Biochemist: The target is an Lsr2 family protein from Actinomycetes: MARKEIKTYIVTDDFTGEEIPEDEAVSINFSYGGQAFEIDLSKKNAAKLDDLIAPYIDKARRVRSSSPAPARRSSSASKKHDLDAVRTWARANGHTVSDRGRVAQTILDAYEKAN

The starting minibinder is: SPPYTMIFLTIVYSRELAEEAADAFEDAIEDELDDADDLEIEVLVLNLGGDDEDGPFLIYIRVEFEADADDARELKRDARDAFNAVVAEVAARQ

Folding the sequences together gives this model.
């Protein structure tokens, strides 16, 4: 079994001043009046936000009418498969590409024109 | 380790634009987080005017993912930038 080093940062709950590990906080990000705002809350305090909107959730329509979640994971996998296809095409067409990481935009553009 | 959690909120004033924006938010945030482990995104369009009113609409986005701490900070920054960019595009249409 490989040893795993775990690192986390400490943030402050912006309502209570409590210090919490960043991976136990909820990052709240919102726009209002043309400005962007960020606050960190403990999961407990963020749940109070969910309680405030719960009556609206019971009446809301989900944006997507089909089952959620698995489609998002498949979409991410499809993007990775597209990059592998791009790399394979690029090598066959005389472009130098790495096995991992980002593909240069010029190569992506060429792929889309040819495919 | 436990997942990182982000919530994104914004107000949109027409149903059609809110539904289009919700798709755009989800796609933009997913694209920035496509390398994150166990990514989950939920997007809701909430009619704040109730059943008898046509808006305004709150777009509520909940994002959860796993990453190490340094990657998570970069991913969170990228997700915020994606959110703010779509907010600006939507604002130009309202």
């Amino acid at each position: 079994m490989a040893r795993k080093e775990i690192k986390t940062y400490i943030v402050t709950d912006d309502f209570t001043g409590e210090e919490i590990p960043e991976d136990e906080a909820v990052s709240i990000n919102f726009s209002y009046g043309g400005q962007a705002f960020e606050i960190d809350l403990s999961k407990k305090n963020a749940a109070k936000l969910d309680d405030l909107i719960a009556p609206y959730i019971d009446k809301a329509r989900r944006v997507r009418s089909s089952s959620p979640a698995p489609a998002r994971r498949s979409s991410s996998a499809s993007k990775k498969h597209d990059l592998d296809a791009v790399r394979t095409w690029a090598r066959a067409n005389g472009h130098t590409v790495s096995d991992r990481g980002r593909v240069a935009q010029t190569i992506l553009d060429a792929y889309e024109k040819a495919n | 380790s436990p997942p990182y959690t982000m919530i994104f909120l914004t107000i949109v004033y027409s149903r059609e634009l809110a539904e289009e924006a919700a798709d755009a938010f989800e796609d933009a945030i997913e694209d920035e987080l496509d390398d994150a482990d166990d990514l989950e995104i939920e997007v809701l369009v909430l009619n704040l005017g109730g059943d008898d009113e046509d808006g305004p609409f709150l777009i509520y986005i909940r994002v959860e993912f796993e990453a190490d701490a340094d990657d998570a900070r970069e991913l969170k920054r990228d997700a915020r930038d994606a959110f703010n960019a779509v907010v600006a595009e939507v604002a130009a249409r309202q």

Structural biologist: All structures and binding effects here are computed, not measured.

Biochemist: In the binder's helices, D23 pairs with target R64, E30 hydrogen-bonds to target S76, and F83 rests on target F30. How would you classify predicted binding after D23->S + E30->Q + F83->K?

Structural biologist: Decreased, so the start remains the baseline. The binder shifts, S23 and Q30 find no lasting partners, and K83 only grazes target N29. Losing both polar links and aromatic packing probably contributes.

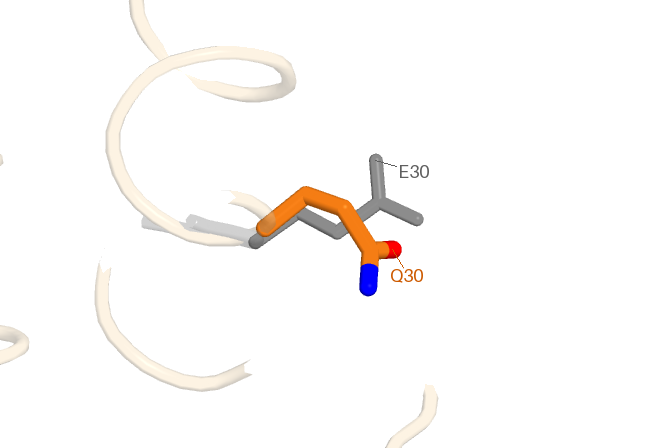
E30->Q has no target residue close enough to draw; close-ups show old side chains gray, new ones orange and target residues blue. These views use one predicted model apiece and draw its polar contacts as dashes; a bond that most other predictions lack is treated as absent in the text.

Biochemist: Binder loop residue P2 touches target D23, V45 in strand 2 touches target V63, and F83 meets target F30. Is P2->N + V45->W + F83->L a help, a hindrance or neither?

Structural biologist: A major predicted hindrance. No reliable binding arrangement emerges, so the contacts cannot identify a culprit.

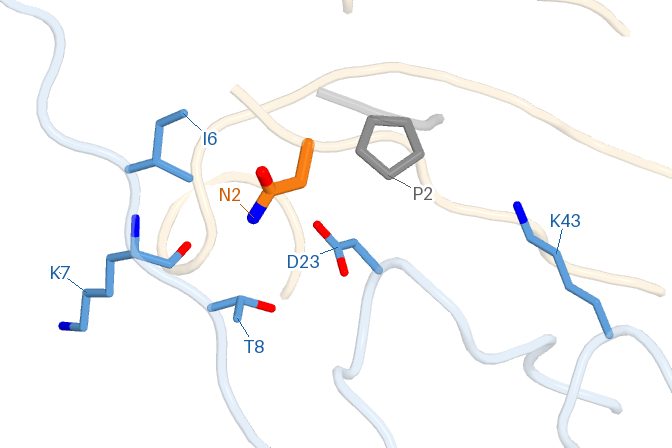
P2->N with target I6, K7, T8, D23 and K43.

Biochemist: Binder I7, in strand 1, lies against target V26 and I28, while K76, in helix 2, pairs with target E22. What's the likely effect of I7->F + K76->R?

Structural biologist: Likely a loss in binding. F7 keeps those contacts, and R76 pairs with target E22 and D40. But the binder moves, separating its L48 from target Y56 and its R62 from target D50, which may outweigh the gains.

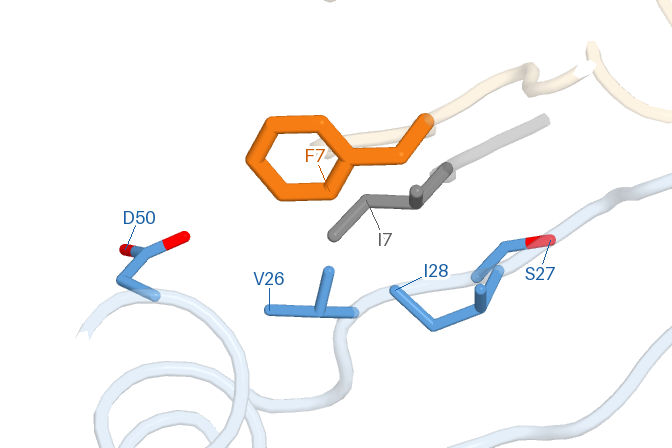
I7->F with target V26, S27, I28 and D50.

Biochemist: Binder E19, in helix 1, pairs with target R61, and D70, in helix 2, bonds to target K7 and Y9. Is E19->D + D70->P tighter, looser or the same?

Structural biologist: Looser, by prediction. All three links disappear. Aspartate may be too short to reach, while proline lacks charge and can disturb a helix.

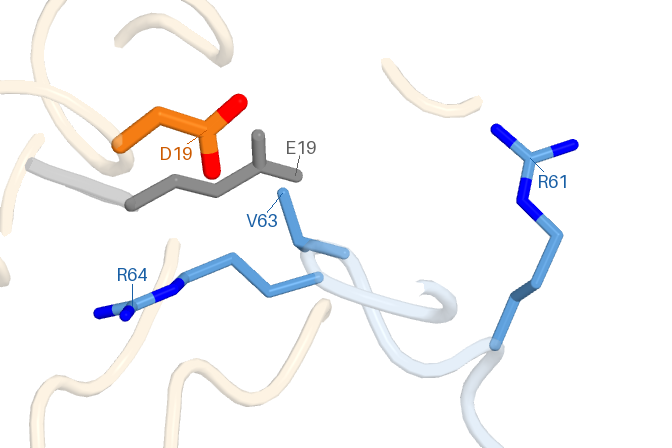
E19->D with target R61, V63 and R64.

Biochemist: Binder Y4, in strand 1, touches target E22 and D23. Its A22 and D31 brush target V63 and K79, and F83 meets target F30. Does Y4->A + A22->Q + D31->H + F83->Y improve affinity?

Structural biologist: No, predicted affinity drops sharply. A4 and H31 have no stable contacts, Q22 skims target R102, and Y83 hydrogen-bonds to target S31's backbone. The binder shifts and loses contacts with target Y9 and Y56, probably more than that bond repays.

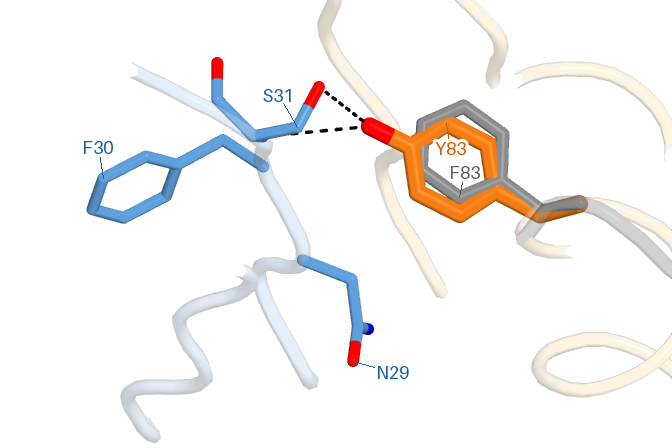
F83->Y with target N29, F30 and S31.

Biochemist: Besides Y4 on target E22 and D23, the binder sets A69 against target K7 and Y9, R73 against Y9 and E22, and R80 against S27, N29 and E38. How does Y4->L + A69->D + R73->Q + R80->K change binding?

Structural biologist: Greatly decreased in the prediction, with no dependable placement. Three mutations alter the contact face of helix 2, plausibly disrupting its packing and charge pairing together.

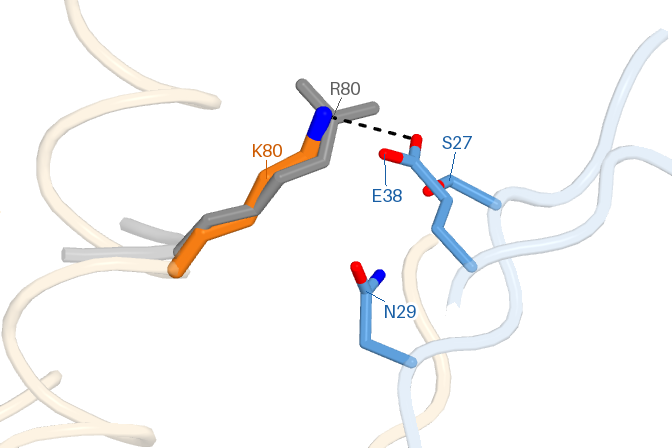
R80->K with target S27, N29 and E38.

Biochemist: Binder L9 pairs its backbone with target N29 and S31 and leans on F30. Binder E26 forms a salt bridge with target R64. Your verdict on L9->R + E26->Q?

Structural biologist: A severe predicted hindrance, leaving the complex uncertain. Arginine probably suits that greasy site poorly, and glutamine removes the charge facing target R64.

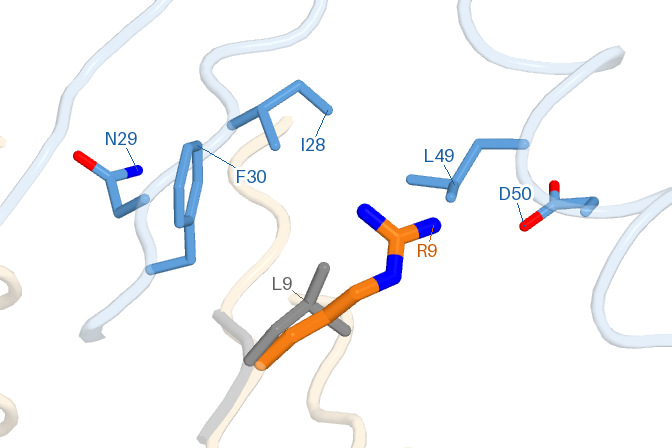
L9->R with target I28, N29, F30, L49 and D50.

Biochemist: Binder F8 lies on target N29, and L58, in strand 3, grazes target I53. What should F8->N + L58->V do?

Structural biologist: Likely weaken binding. N8 hydrogen-bonds to target N29's backbone, but V58 loses touch. The binder shifts, breaking hydrogen bonds from its T10 to target S31 and its Y60 to target D50. Smaller side chains may support the sheet less well.

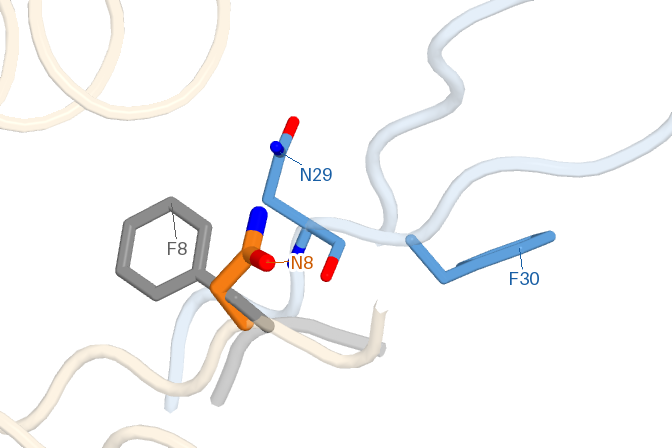
F8->N with target N29 and F30.

Biochemist: Binder P3, in strand 1, brushes target D23 and K43, while E40, in strand 2, has no regular partner. Tighter, looser or the same with P3->R + E40->R?

Structural biologist: Predicted tighter, making this the baseline. Neither arginine makes substantial contact, so the cause is unclear. A shift does bring binder I7 onto target L49 and binder E19 onto target V63.

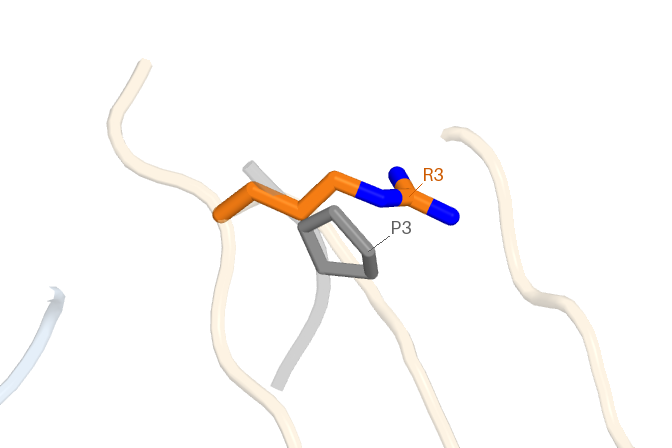
P3->R, with no target residue near enough to draw.

Biochemist: Binder L9 pairs with target N29 and S31, and V43 skims target R64. Binder D70 holds target K7 and Y9, and R80 holds S27, N29 and E38. Does L9->G + V43->Q + D70->Y + R80->Y raise affinity?

Structural biologist: No, predicted affinity falls steeply, with no convincing complex. Glycine may loosen the pairing strand, and neither tyrosine can replace a salt bridge.

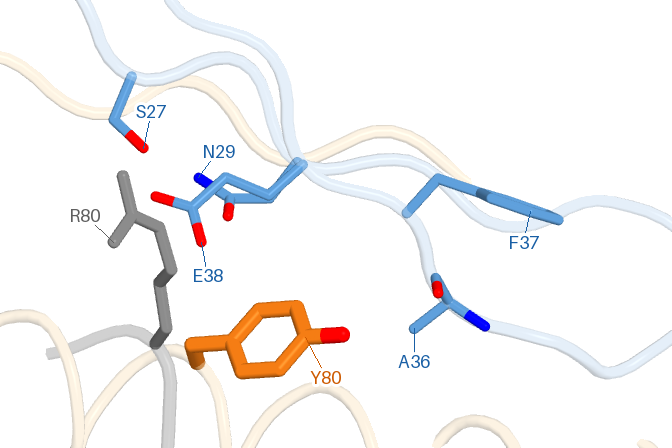
R80->Y with target S27, N29, A36, F37 and E38.

Biochemist: Binder I7 now touches target V26, I28 and L49. In strand 2, I41 and E42 lack steady partners, and L46 meets target I57. How would you classify binding with I7->W + I41->M + E42->D + L46->A?

Structural biologist: Increased, as modelled, and this becomes the baseline. W7 additionally reaches target A46 and D50. M41 brushes target R64 to S66, D42 pairs with target R62, and A46 meets target Y56 and A60. Tryptophan plausibly fills the space between target strand and helix, though no mutation is tested alone.

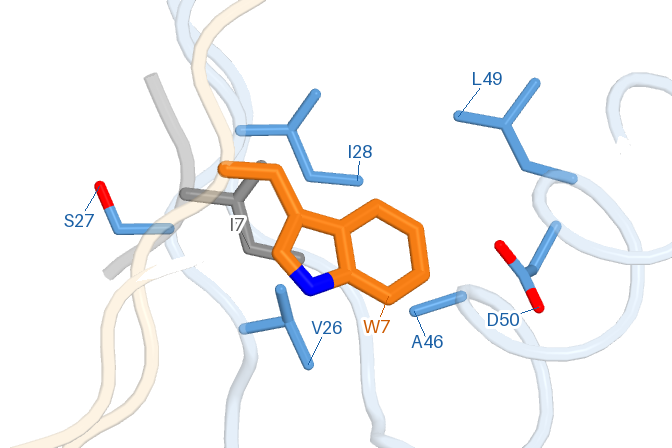
I7->W with target V26, S27, I28, A46, L49 and D50.

Biochemist: Binder T5 touches target V26 and pairs with S27, T10 hydrogen-bonds to target S31, and L44 lies on target I57 and R62. Does T5->E + T10->V + L44->Y help or hinder?

Structural biologist: A predicted help, carried forward as the baseline. E5 keeps threonine's contacts, while V10 gives up the hydrogen bond. Y44 preserves the packing and adds a hydrogen bond to target R62. That may contribute, as may salt bridges from binder R62 and R73 to target D50 and E22.

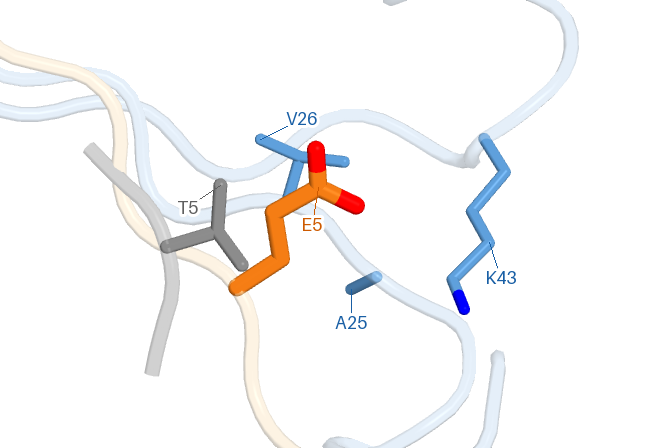
T5->E with target A25, V26 and K43.

Biochemist: Binder Y4 touches target E22 and D23, and Y44 holds target I57 and R62. What do you expect from Y4->R + Y44->W?

Structural biologist: Likely no real change, so the baseline stands. R4 keeps only target D23, and W44 trades the hydrogen bond for contact with target A60. Both sites may tolerate other large residues, or the effects cancel.

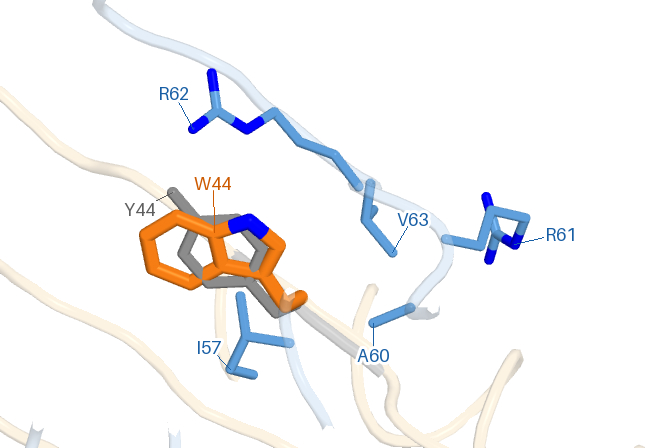
Y44->W with target I57, A60, R61, R62 and V63.

Biochemist: In helix 1, binder D23 now only skims target V63, and D31 has no partner. Tighter, looser or the same with D23->N + D31->E?

Structural biologist: About the same in the model, and not retained. Contacts are unchanged, as fits mild substitutions at the margin.

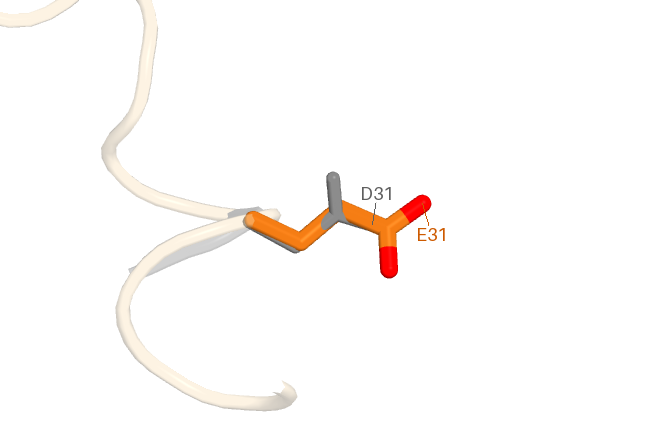
D31->E, with no target residue within drawing range.

Biochemist: Binder L9 pairs with target N29 and S31, and L58 grazes target I53. Does L9->I + L58->I improve affinity?

Structural biologist: No, predicted affinity is steady, and the baseline stays. Despite a shift, I9 keeps the backbone bonds, and I58 settles against target I53. Isoleucine presumably preserves the hydrophobic bulk that arginine and glycine lack at position 9.

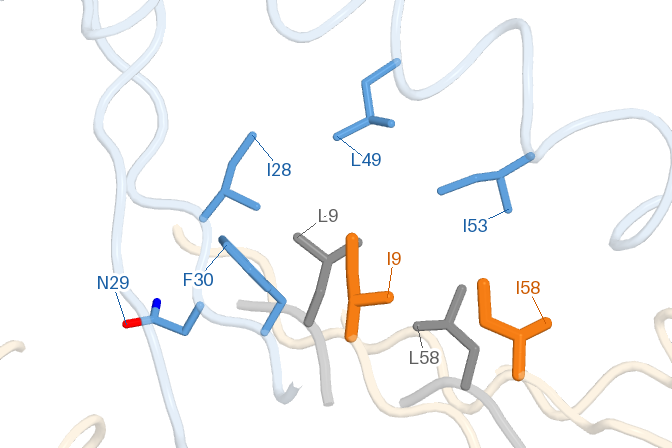
L9->I + L58->I with target I28, N29, F30, L49 and I53.

Biochemist: Binder P2 touches target I6 and D23, and W7 spans target V26, I28, A46, L49 and D50. Binder E64 and A92 make no lasting contact. How does binding respond to P2->S + W7->T + E64->T + A92->R?

Structural biologist: Decreased, by prediction. S2 hydrogen-bonds to target D23, while T64 and R92 stay unengaged. T7 keeps the backbone bonds but loses all of tryptophan's packing, the likeliest cause.

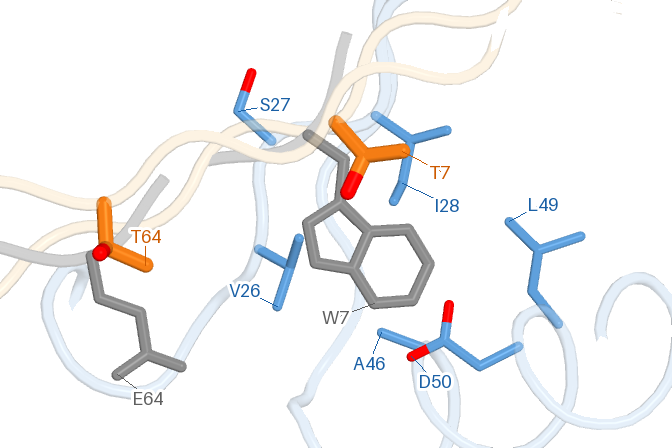
W7->T + E64->T with target V26, S27, I28, A46, L49 and D50.

Biochemist: Which design is best overall?

Structural biologist: The one combining P3->R + T5->E + I7->W + T10->V + E40->R + I41->M + E42->D + L44->Y + L46->A, predicted to bind far better than the start: SPRYEMWFLVIVYSRELAEEAADAFEDAIEDELDDADDLRMDVYVANLGGDDEDGPFLIYIRVEFEADADDARELKRDARDAFNAVVAEVAARQ

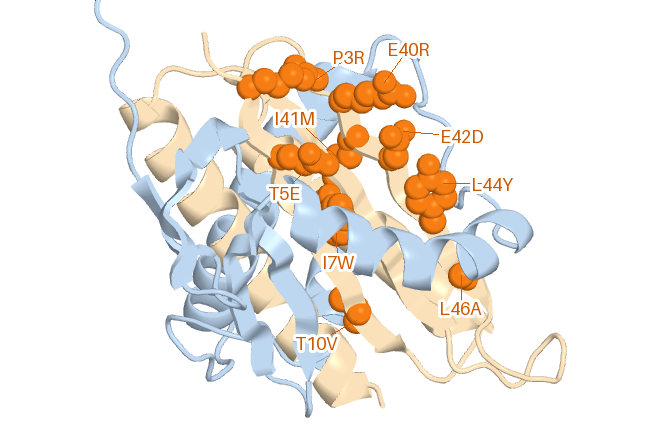
The whole final complex, with the target pale blue, the binder pale orange and changed side chains as orange spheres.

Biochemist: What does this target want from a binder?

Structural biologist: The predictions favor a strand whose positions 5, 7 and 9 pair with the backbone of target S27, N29 and S31. They favor tryptophan at 7, though bulk alone is no guarantee, since the phenylalanine design fares worse. Leucine or isoleucine suits 9, and tyrosine or tryptophan suits 44, against target I57 and R62.

Around that core, they favor complementary charges: binder E26 and D27 facing target R64, binder D70 facing target K7, binder R62 facing target D50, and binder R73 and K76 facing target E22. Binder F8, Y60, R80 and F83 supply further packing.

They argue against shrinking binder 7 or 8, putting arginine or glycine at 9, and replacing D70, R80 or F83, although each warning rests on designs with several mutations.